Q: The target is dystrophin, with this sequence: MSAPPNHALVLRAAVDQPTASYVRLEEQKNILSEFQRDLNEFVLWLEEADKISGIPLEPGNEQQLKEKLEQVKLLEEELPLRQGILKQLNETGGTVLVSAPISPEEQDKLENKLKQTNLQWIKVRH

The starting minibinder is: DLADAAGYSPAEFRRREQRFSRLLVEIHSIIRDEYGDEAAAEFIEFYSPRDQRLLRALLRAQRAAQ

Predicted starting complex, target first:
Amino acid sequence: MSAPPNHALVLRAAVDQPTASYVRLEEQKNILSEFQRDLNEFVLWLEEADKISGIPLEPGNEQQLKEKLEQVKLLEEELPLRQGILKQLNETGGTVLVSAPISPEEQDKLENKLKQTNLQWIKVRH
Amino acid sequence: DLADAAGYSPAEFRRREQRFSRLLVEIHSIIRDEYGDEAAAEFIEFYSPRDQRLLRALLRAQRAAQ
């Protein structure tokens, strides 16, 4: 095989077939690791976005105002792409939480992370 | 330890599915309470059609129990 397995094909197989028909355990672990990495990267972006959104504007500091307005503009330009990424993360996360070989401790951590990620996204949008 | 063979049993799969559905209801309720119905409806759109149907069914059942 000259390329890694396609995530969409593997996840689609999991959705379309009974749980016992899932891909081999090794592939499920690779999918989990890639998902966790992608979720971590999205959370880092969210933390920066939340920080930008929360910067108070001080009257009389024209340079700070200009810098915040430029940061907000760049953030707004990224939102459509990031919304698509979040949708994919939520769909993959649901499959992982239901079907992946994770311990109860890992399940708790991922559930909390996915919850906080979605709540923070809504906060950033408002 | 990794999830044992029970993590793949039909009973464990159903338990995890129910737990995930309750997580979705919890998140939806927080968003609705803090940001309103429109924001909560947007949250629902971030899940697969199957998960959306499960969430809506649970929300209907929750309202009927009030």

A: All structures and binding outcomes here are computed predictions, not measurements.

Q: Does the binder mutation p.Glu26Gln help or hurt?

A: Neither, by prediction. Glu26, on the binder's second helix, forms a salt bridge with target Lys115, whereas neutral glutamine only grazes that lysine. The charge pair seems to add little, and the starting sequence remains the working design.

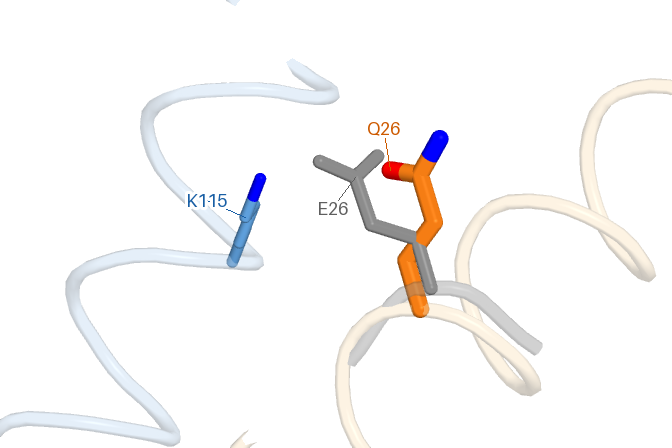
The p.Glu26Gln site beside target Lys115, with the old side chain gray, the new one orange and target residues blue. Here and below, any dashes link polar atoms that lie close in one sampled model; the text goes by what most predictions agree on, which may be fewer bonds.

Q: How does the p.Tyr47Met variant fare against the working design?

A: It is predicted to fare better. Tyr47, in the loop after the binder's third helix, rests against target Asn90 and hydrogen-bonds to it. Methionine keeps the contact without the bond, so a slimmer nonpolar side chain may fit here better than an aromatic ring. Met47 joins the working design.

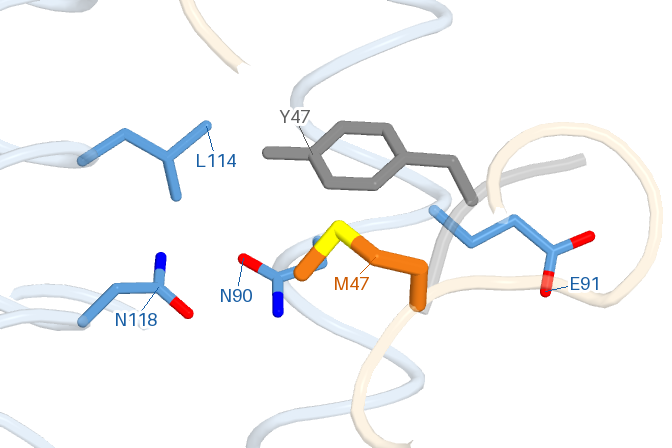
The p.Tyr47Met site with target Asn90, Glu91, Leu114 and Asn118.

Q: Explain briefly how p.Met47Leu changes binding.

A: It boosts predicted binding, and Leu47 is carried forward. Both side chains lie against target Asn90, so the contacts alone don't explain the gain. Leucine is less flexible and may give up less freedom on settling into place.

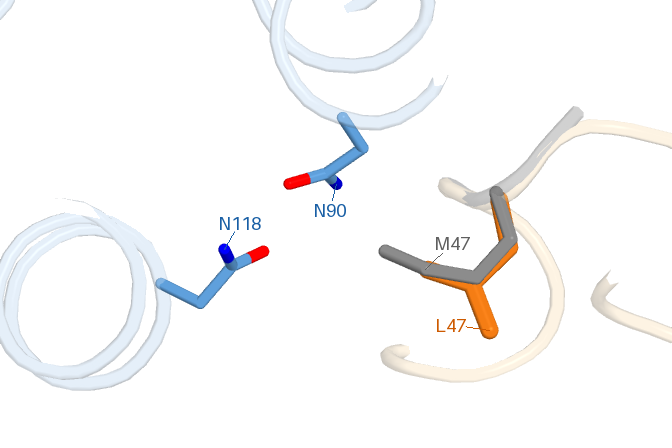
The p.Met47Leu site with target Asn90 and Asn118.

Q: Does p.Leu47Val help or hurt?

A: It hurts in the prediction, so Leu47 stays. Valine still meets target Asn90, while elsewhere binder Arg16 loses its hydrogen bond to the backbone of target Val98. Being shorter and branched closer to the main chain, valine may fill this spot less well than leucine.

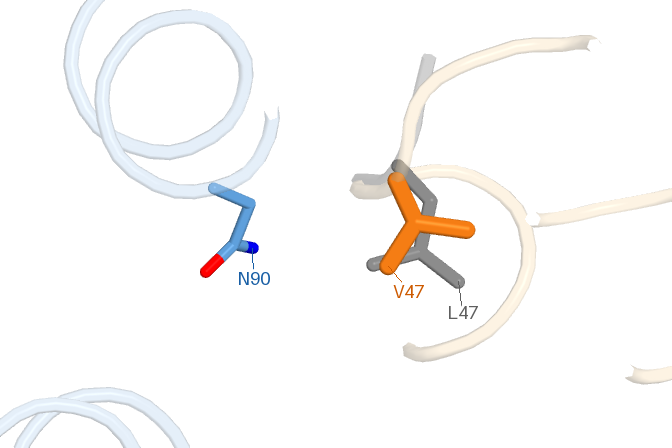
The p.Leu47Val site beside target Asn90.

Q: Could you describe how p.Arg16Val fares?

A: It is predicted to fare far worse than the working design. From the second helix, Arg16 leans on target Val98 and hydrogen-bonds to the target backbone at Val96, Leu97, Val98 and Ala100. Valine keeps only the nonpolar contact with Val98, and the binder shifts. Its Tyr8 gains a hold on target Val98, but its Glu17, Arg19 and Phe46 lose contact with target Val98, Gln107 and Leu86, respectively. The target backbone here forms the end of a helix, where exposed carbonyl oxygens plausibly favor a long, positive side chain. Arg16 stays.

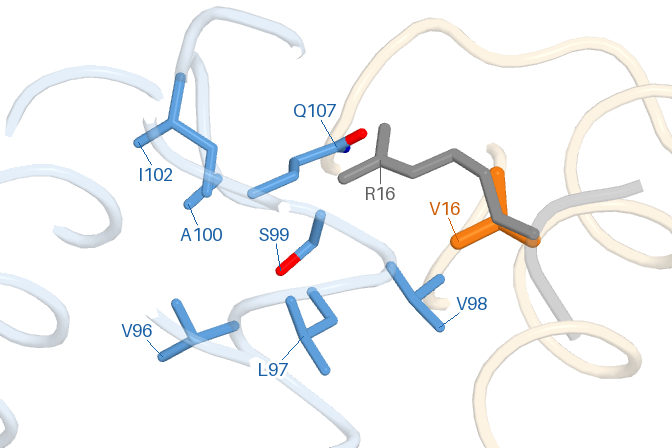
The p.Arg16Val site with target Val96 through Ala100, Ile102 and Gln107.

Q: How does p.Phe20Tyr change binding?

A: It leaves predicted binding as is. Either ring, on the second helix, lies across target Gly94, Leu97 and Val98. The added hydroxyl appears to gain nothing on this nonpolar patch, and Phe20 is kept.

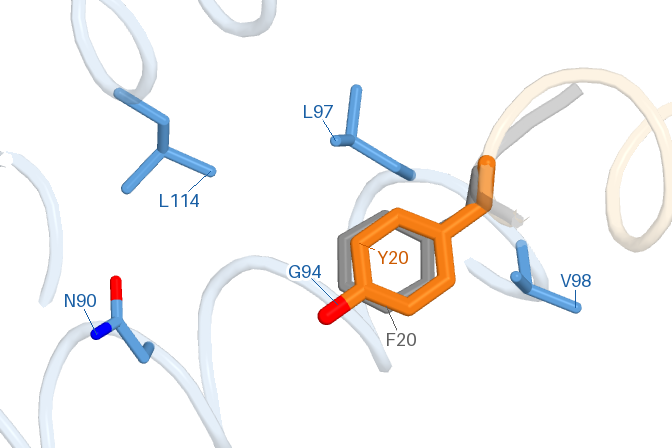
The p.Phe20Tyr site with target residues including Gly94, Leu97 and Val98.

Q: Does p.Tyr8Phe help or hurt?

A: Neither, as modelled. Tyr8, on the first helix, touches target Val15 and Pro101. Phenylalanine meets target Ala100 and Pro101 as the binder shifts, and binder Arg16 loses its bond to the backbone of target Val98. Trading one small nonpolar neighbor for another seems an even exchange, so Tyr8 stays.

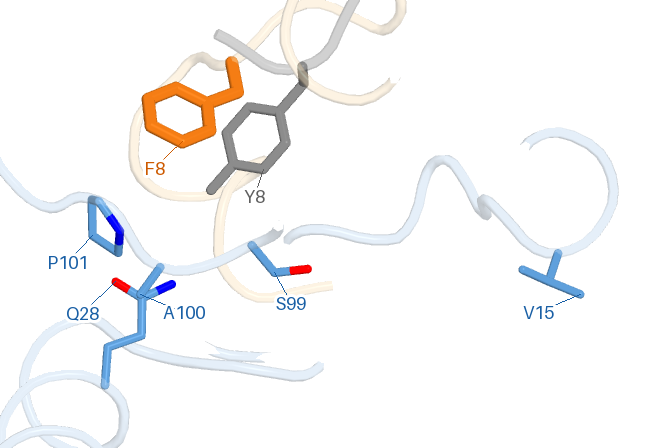
The p.Tyr8Phe site with target residues including Val15, Ala100 and Pro101.

Q: How does p.Phe13Arg fare against the working design?

A: About equally, by prediction. Phe13, on the second helix, covers target Val98 and Ser99, while arginine touches the former and hydrogen-bonds to the latter. Binder Tyr8 gains contact with target Ala100, but binder Arg16 loses its bond to the backbone of target Val98. These changes may offset each other, and Phe13 remains.

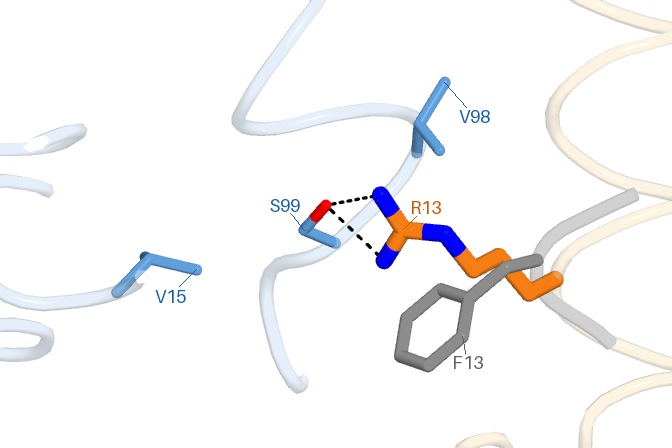
The p.Phe13Arg site with target Val15, Val98 and Ser99.

Q: Explain how p.Phe46Leu changes binding.

A: It boosts computed binding. Phe46, on the third helix, nestles against target Gln83, Leu86 and Trp121, and its backbone hydrogen-bonds to target Asn90. Leucine keeps all but the Trp121 contact, and binder Arg16 loses its bond to the backbone of target Val98. Those losses don't explain a gain, though the smaller side chain may sit more comfortably. The working design now carries Leu46 and Leu47.

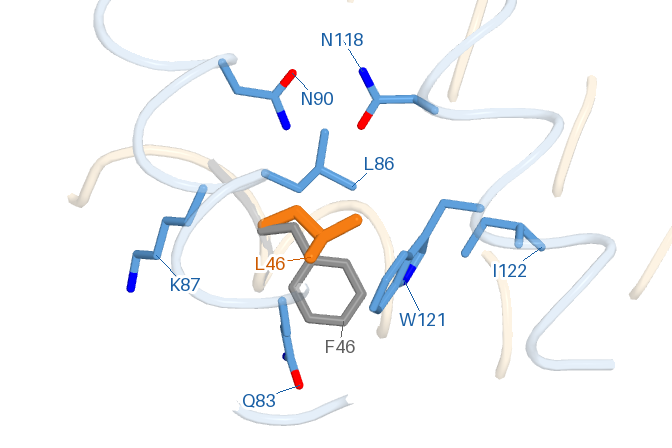
The p.Phe46Leu site with target residues including Gln83, Leu86, Asn90 and Trp121.

Q: Does p.Arg16Lys help or hurt?

A: Neither, in the prediction. Binder Arg16 now touches target Val98 and hydrogen-bonds to the target backbone at Ala100 and Ile102. Lysine keeps only the Val98 contact, just as valine did, yet without the penalty. That suggests length and positive charge matter more than these particular bonds. Arg16 is retained.

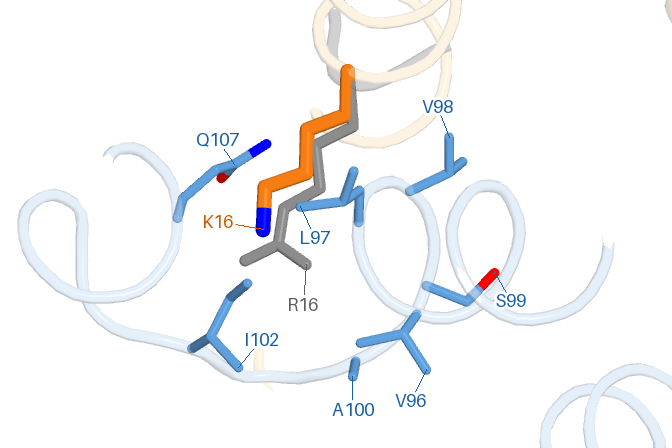
The p.Arg16Lys site with target residues including Val98, Ala100 and Ile102.

Q: Could you describe how p.Ala39Gln fares?

A: It is predicted to fare about equally. Ala39, on the third helix, touches target His126, whereas the longer glutamine reaches target Ile122. Binder Glu42 loses its hydrogen bond to target His126, and binder Arg16 switches a backbone partner from target Ile102 to Leu97. There seems to be room for a larger residue but no reward, so Ala39 stays.

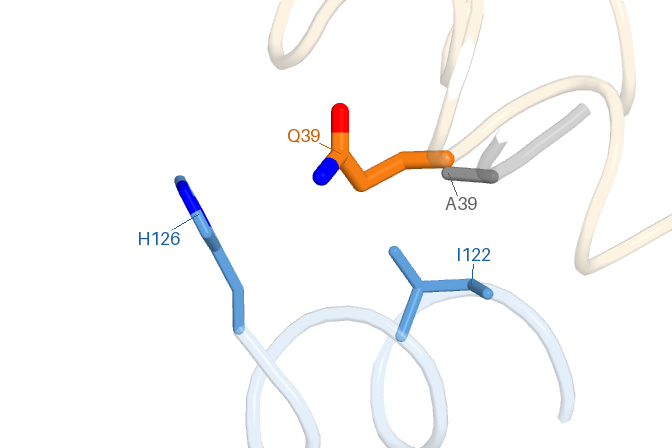
The p.Ala39Gln site with target Ile122 and His126.

Q: How does p.Arg16Trp change binding?

A: It erodes predicted binding. Tryptophan lies against target Val98 but loses the bonds to the target backbone at Ala100 and Ile102. The binder repositions, so that its Tyr8, Glu12 and Arg15 engage Val98, its Phe13 leaves that residue, and its Arg19 loses the salt bridge to target Asp108. Bulk apparently cannot replace a flexible, positive side chain, and Arg16 stays.

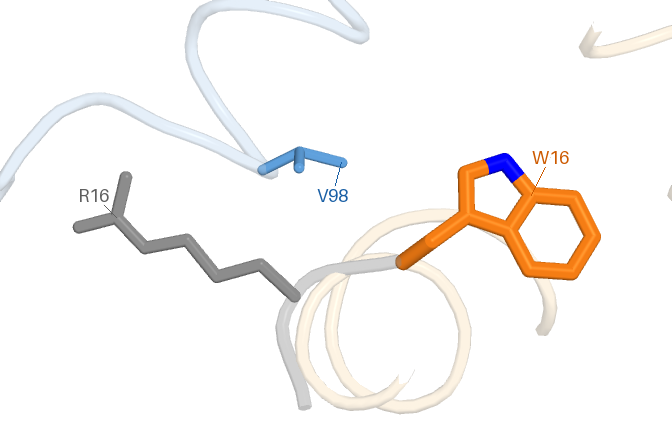
The p.Arg16Trp site beside target Val98, with the old binder overlaid on the new pose.

Q: Does p.Arg19Glu help or hurt?

A: Neither, as computed. Arg19, on the second helix, touches target Gln107 and forms salt bridges with target Asp108 and Glu111. Glutamate gives up those bridges and puts a like charge near Glu111, but hydrogen-bonds to Gln107. Binder Arg16 also gains bonds to the target backbone at Val96, Leu97 and Val98 while releasing Ile102, which may compensate. Arg19 is kept.

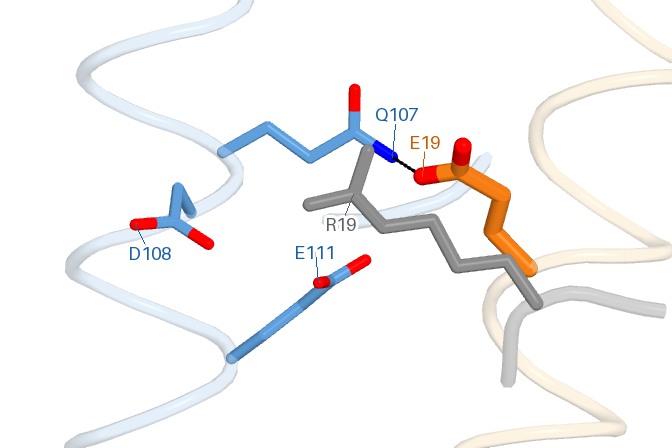
The p.Arg19Glu site with target Gln107, Asp108 and Glu111.

Q: How does p.Glu17Arg fare against the working design?

A: About equally, in the model. Glu17, on the second helix, only brushes target Val98, while arginine settles against it. Valine offers neither charge a partner, which may be why the reversal matters so little. Glu17 stays.

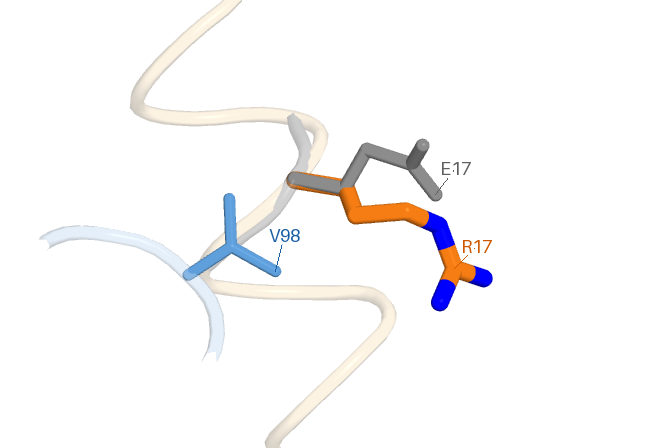
The p.Glu17Arg site beside target Val98.

Q: Explain briefly how p.Leu23Met changes binding.

A: It leaves expected binding as is. Leu23, on the second helix, rests against target Glu111 and Lys115, probably along their hydrocarbon stems. Methionine, similarly nonpolar, keeps only the Glu111 contact, which seems to suffice. Leu23 remains.

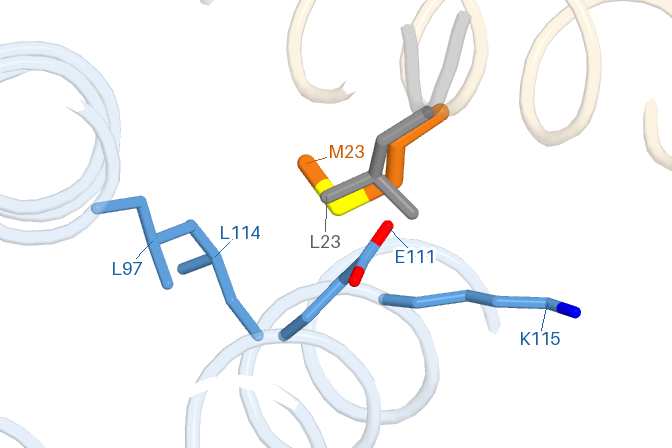
The p.Leu23Met site with target Leu97, Glu111, Leu114 and Lys115.

Q: Does p.Asp4Glu help or hurt?

A: Neither, by prediction. This first-helix position makes no lasting contact with the target with either acidic side chain, so the extra length probably has nothing to act on. Binder Arg16 trades a backbone bond at target Ile102 for one at Leu97, and Asp4 stays.

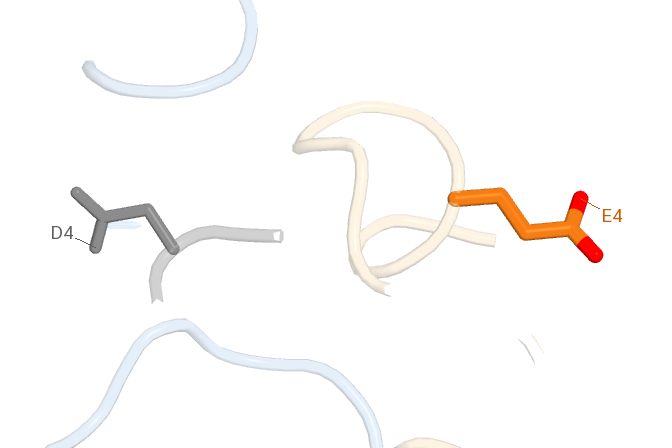
The p.Asp4Glu site, with the old binder overlaid on the new pose and no target residue near enough to draw.

Q: Could you describe how p.Ala39Ser fares?

A: It is predicted to fare about equally. Serine turns alanine's nonpolar contact with target His126 into a hydrogen bond. However, binder Glu42 loses both its own bond to His126 and its salt bridge to target Arg125, and binder Arg16 again swaps target Ile102 for Leu97. The gains and losses may cancel, and Ala39 is kept.

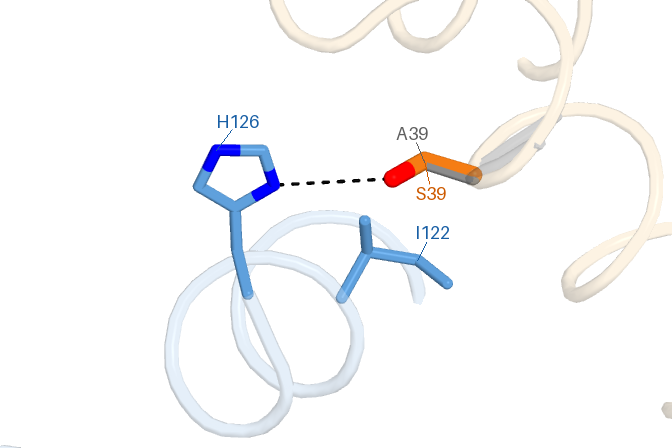
The p.Ala39Ser site with target Ile122 and His126.

Q: With Leu46 now in the working design, how does p.Tyr8Phe change binding?

A: It leaves predicted binding as is. Here binder Tyr8 only skims target Ala20, whereas phenylalanine lies against target Ser99, Ala100 and Pro101. Removing the hydroxyl may help the ring settle there, but the added contact brings no clear benefit. Tyr8 stays.

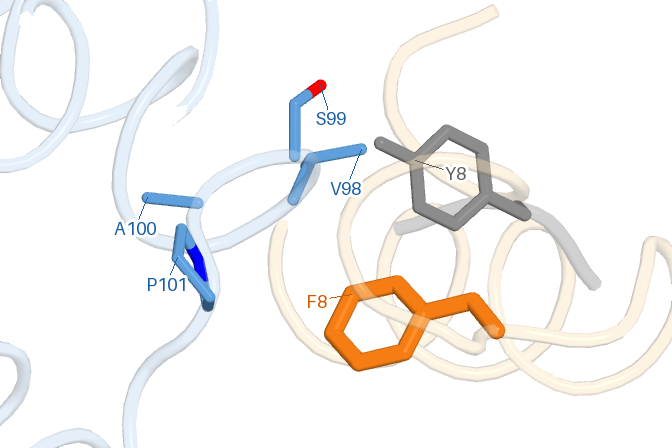
The p.Tyr8Phe site with target Val98 through Pro101, the old binder overlaid on the new pose.

Q: Which design ranks best overall?

A: The one carrying p.Phe46Leu and p.Tyr47Leu. It is predicted to bind far better than the start, and its interface is modelled with confidence.

Its sequence is: DLADAAGYSPAEFRRREQRFSRLLVEIHSIIRDEYGDEAAAEFIELLSPRDQRLLRALLRAQRAAQ

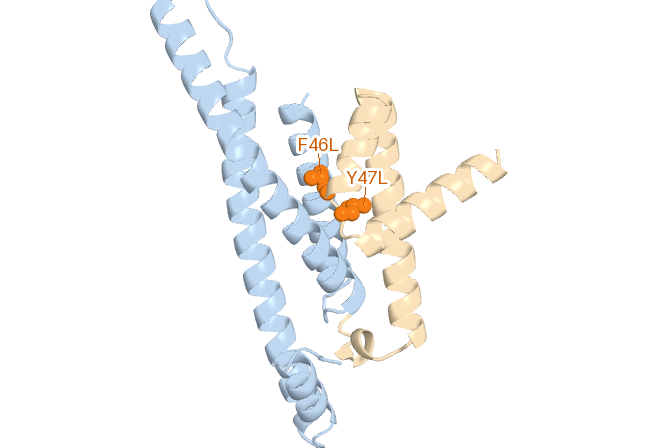
The whole complex, with dystrophin pale blue, the binder pale orange and its changed side chains, Leu46 and Leu47, as orange spheres.

Q: What does this target want from a binder?

A: The predictions favor medium-sized aliphatic side chains at binder positions 46 and 47, facing target Gln83, Leu86 and Asn90. Leucine outranks phenylalanine at 46, and tyrosine, methionine and valine at 47. They also favor a long, positive residue at binder position 16, either arginine or lysine, by the helix end around target Val98.

The modelled interface also rests on binder Phe20 against target Gly94 and Leu97, and on binder Ile27, Ile30, Ile31, Tyr35 and Phe43 along the target stretch from Lys115 to His126. Position 20 accepts tyrosine too, while the others are not varied, so their need for nonpolar bulk is an inference. The salt bridges from binder Arg19 and Glu26 each appear dispensable, and the mutations tried at binder positions 4, 8, 13, 17, 23 and 39 make little difference.

The predictions argue against aromatic rings at 46 and 47, a side chain as short as valine at 47, and tryptophan or especially valine at 16.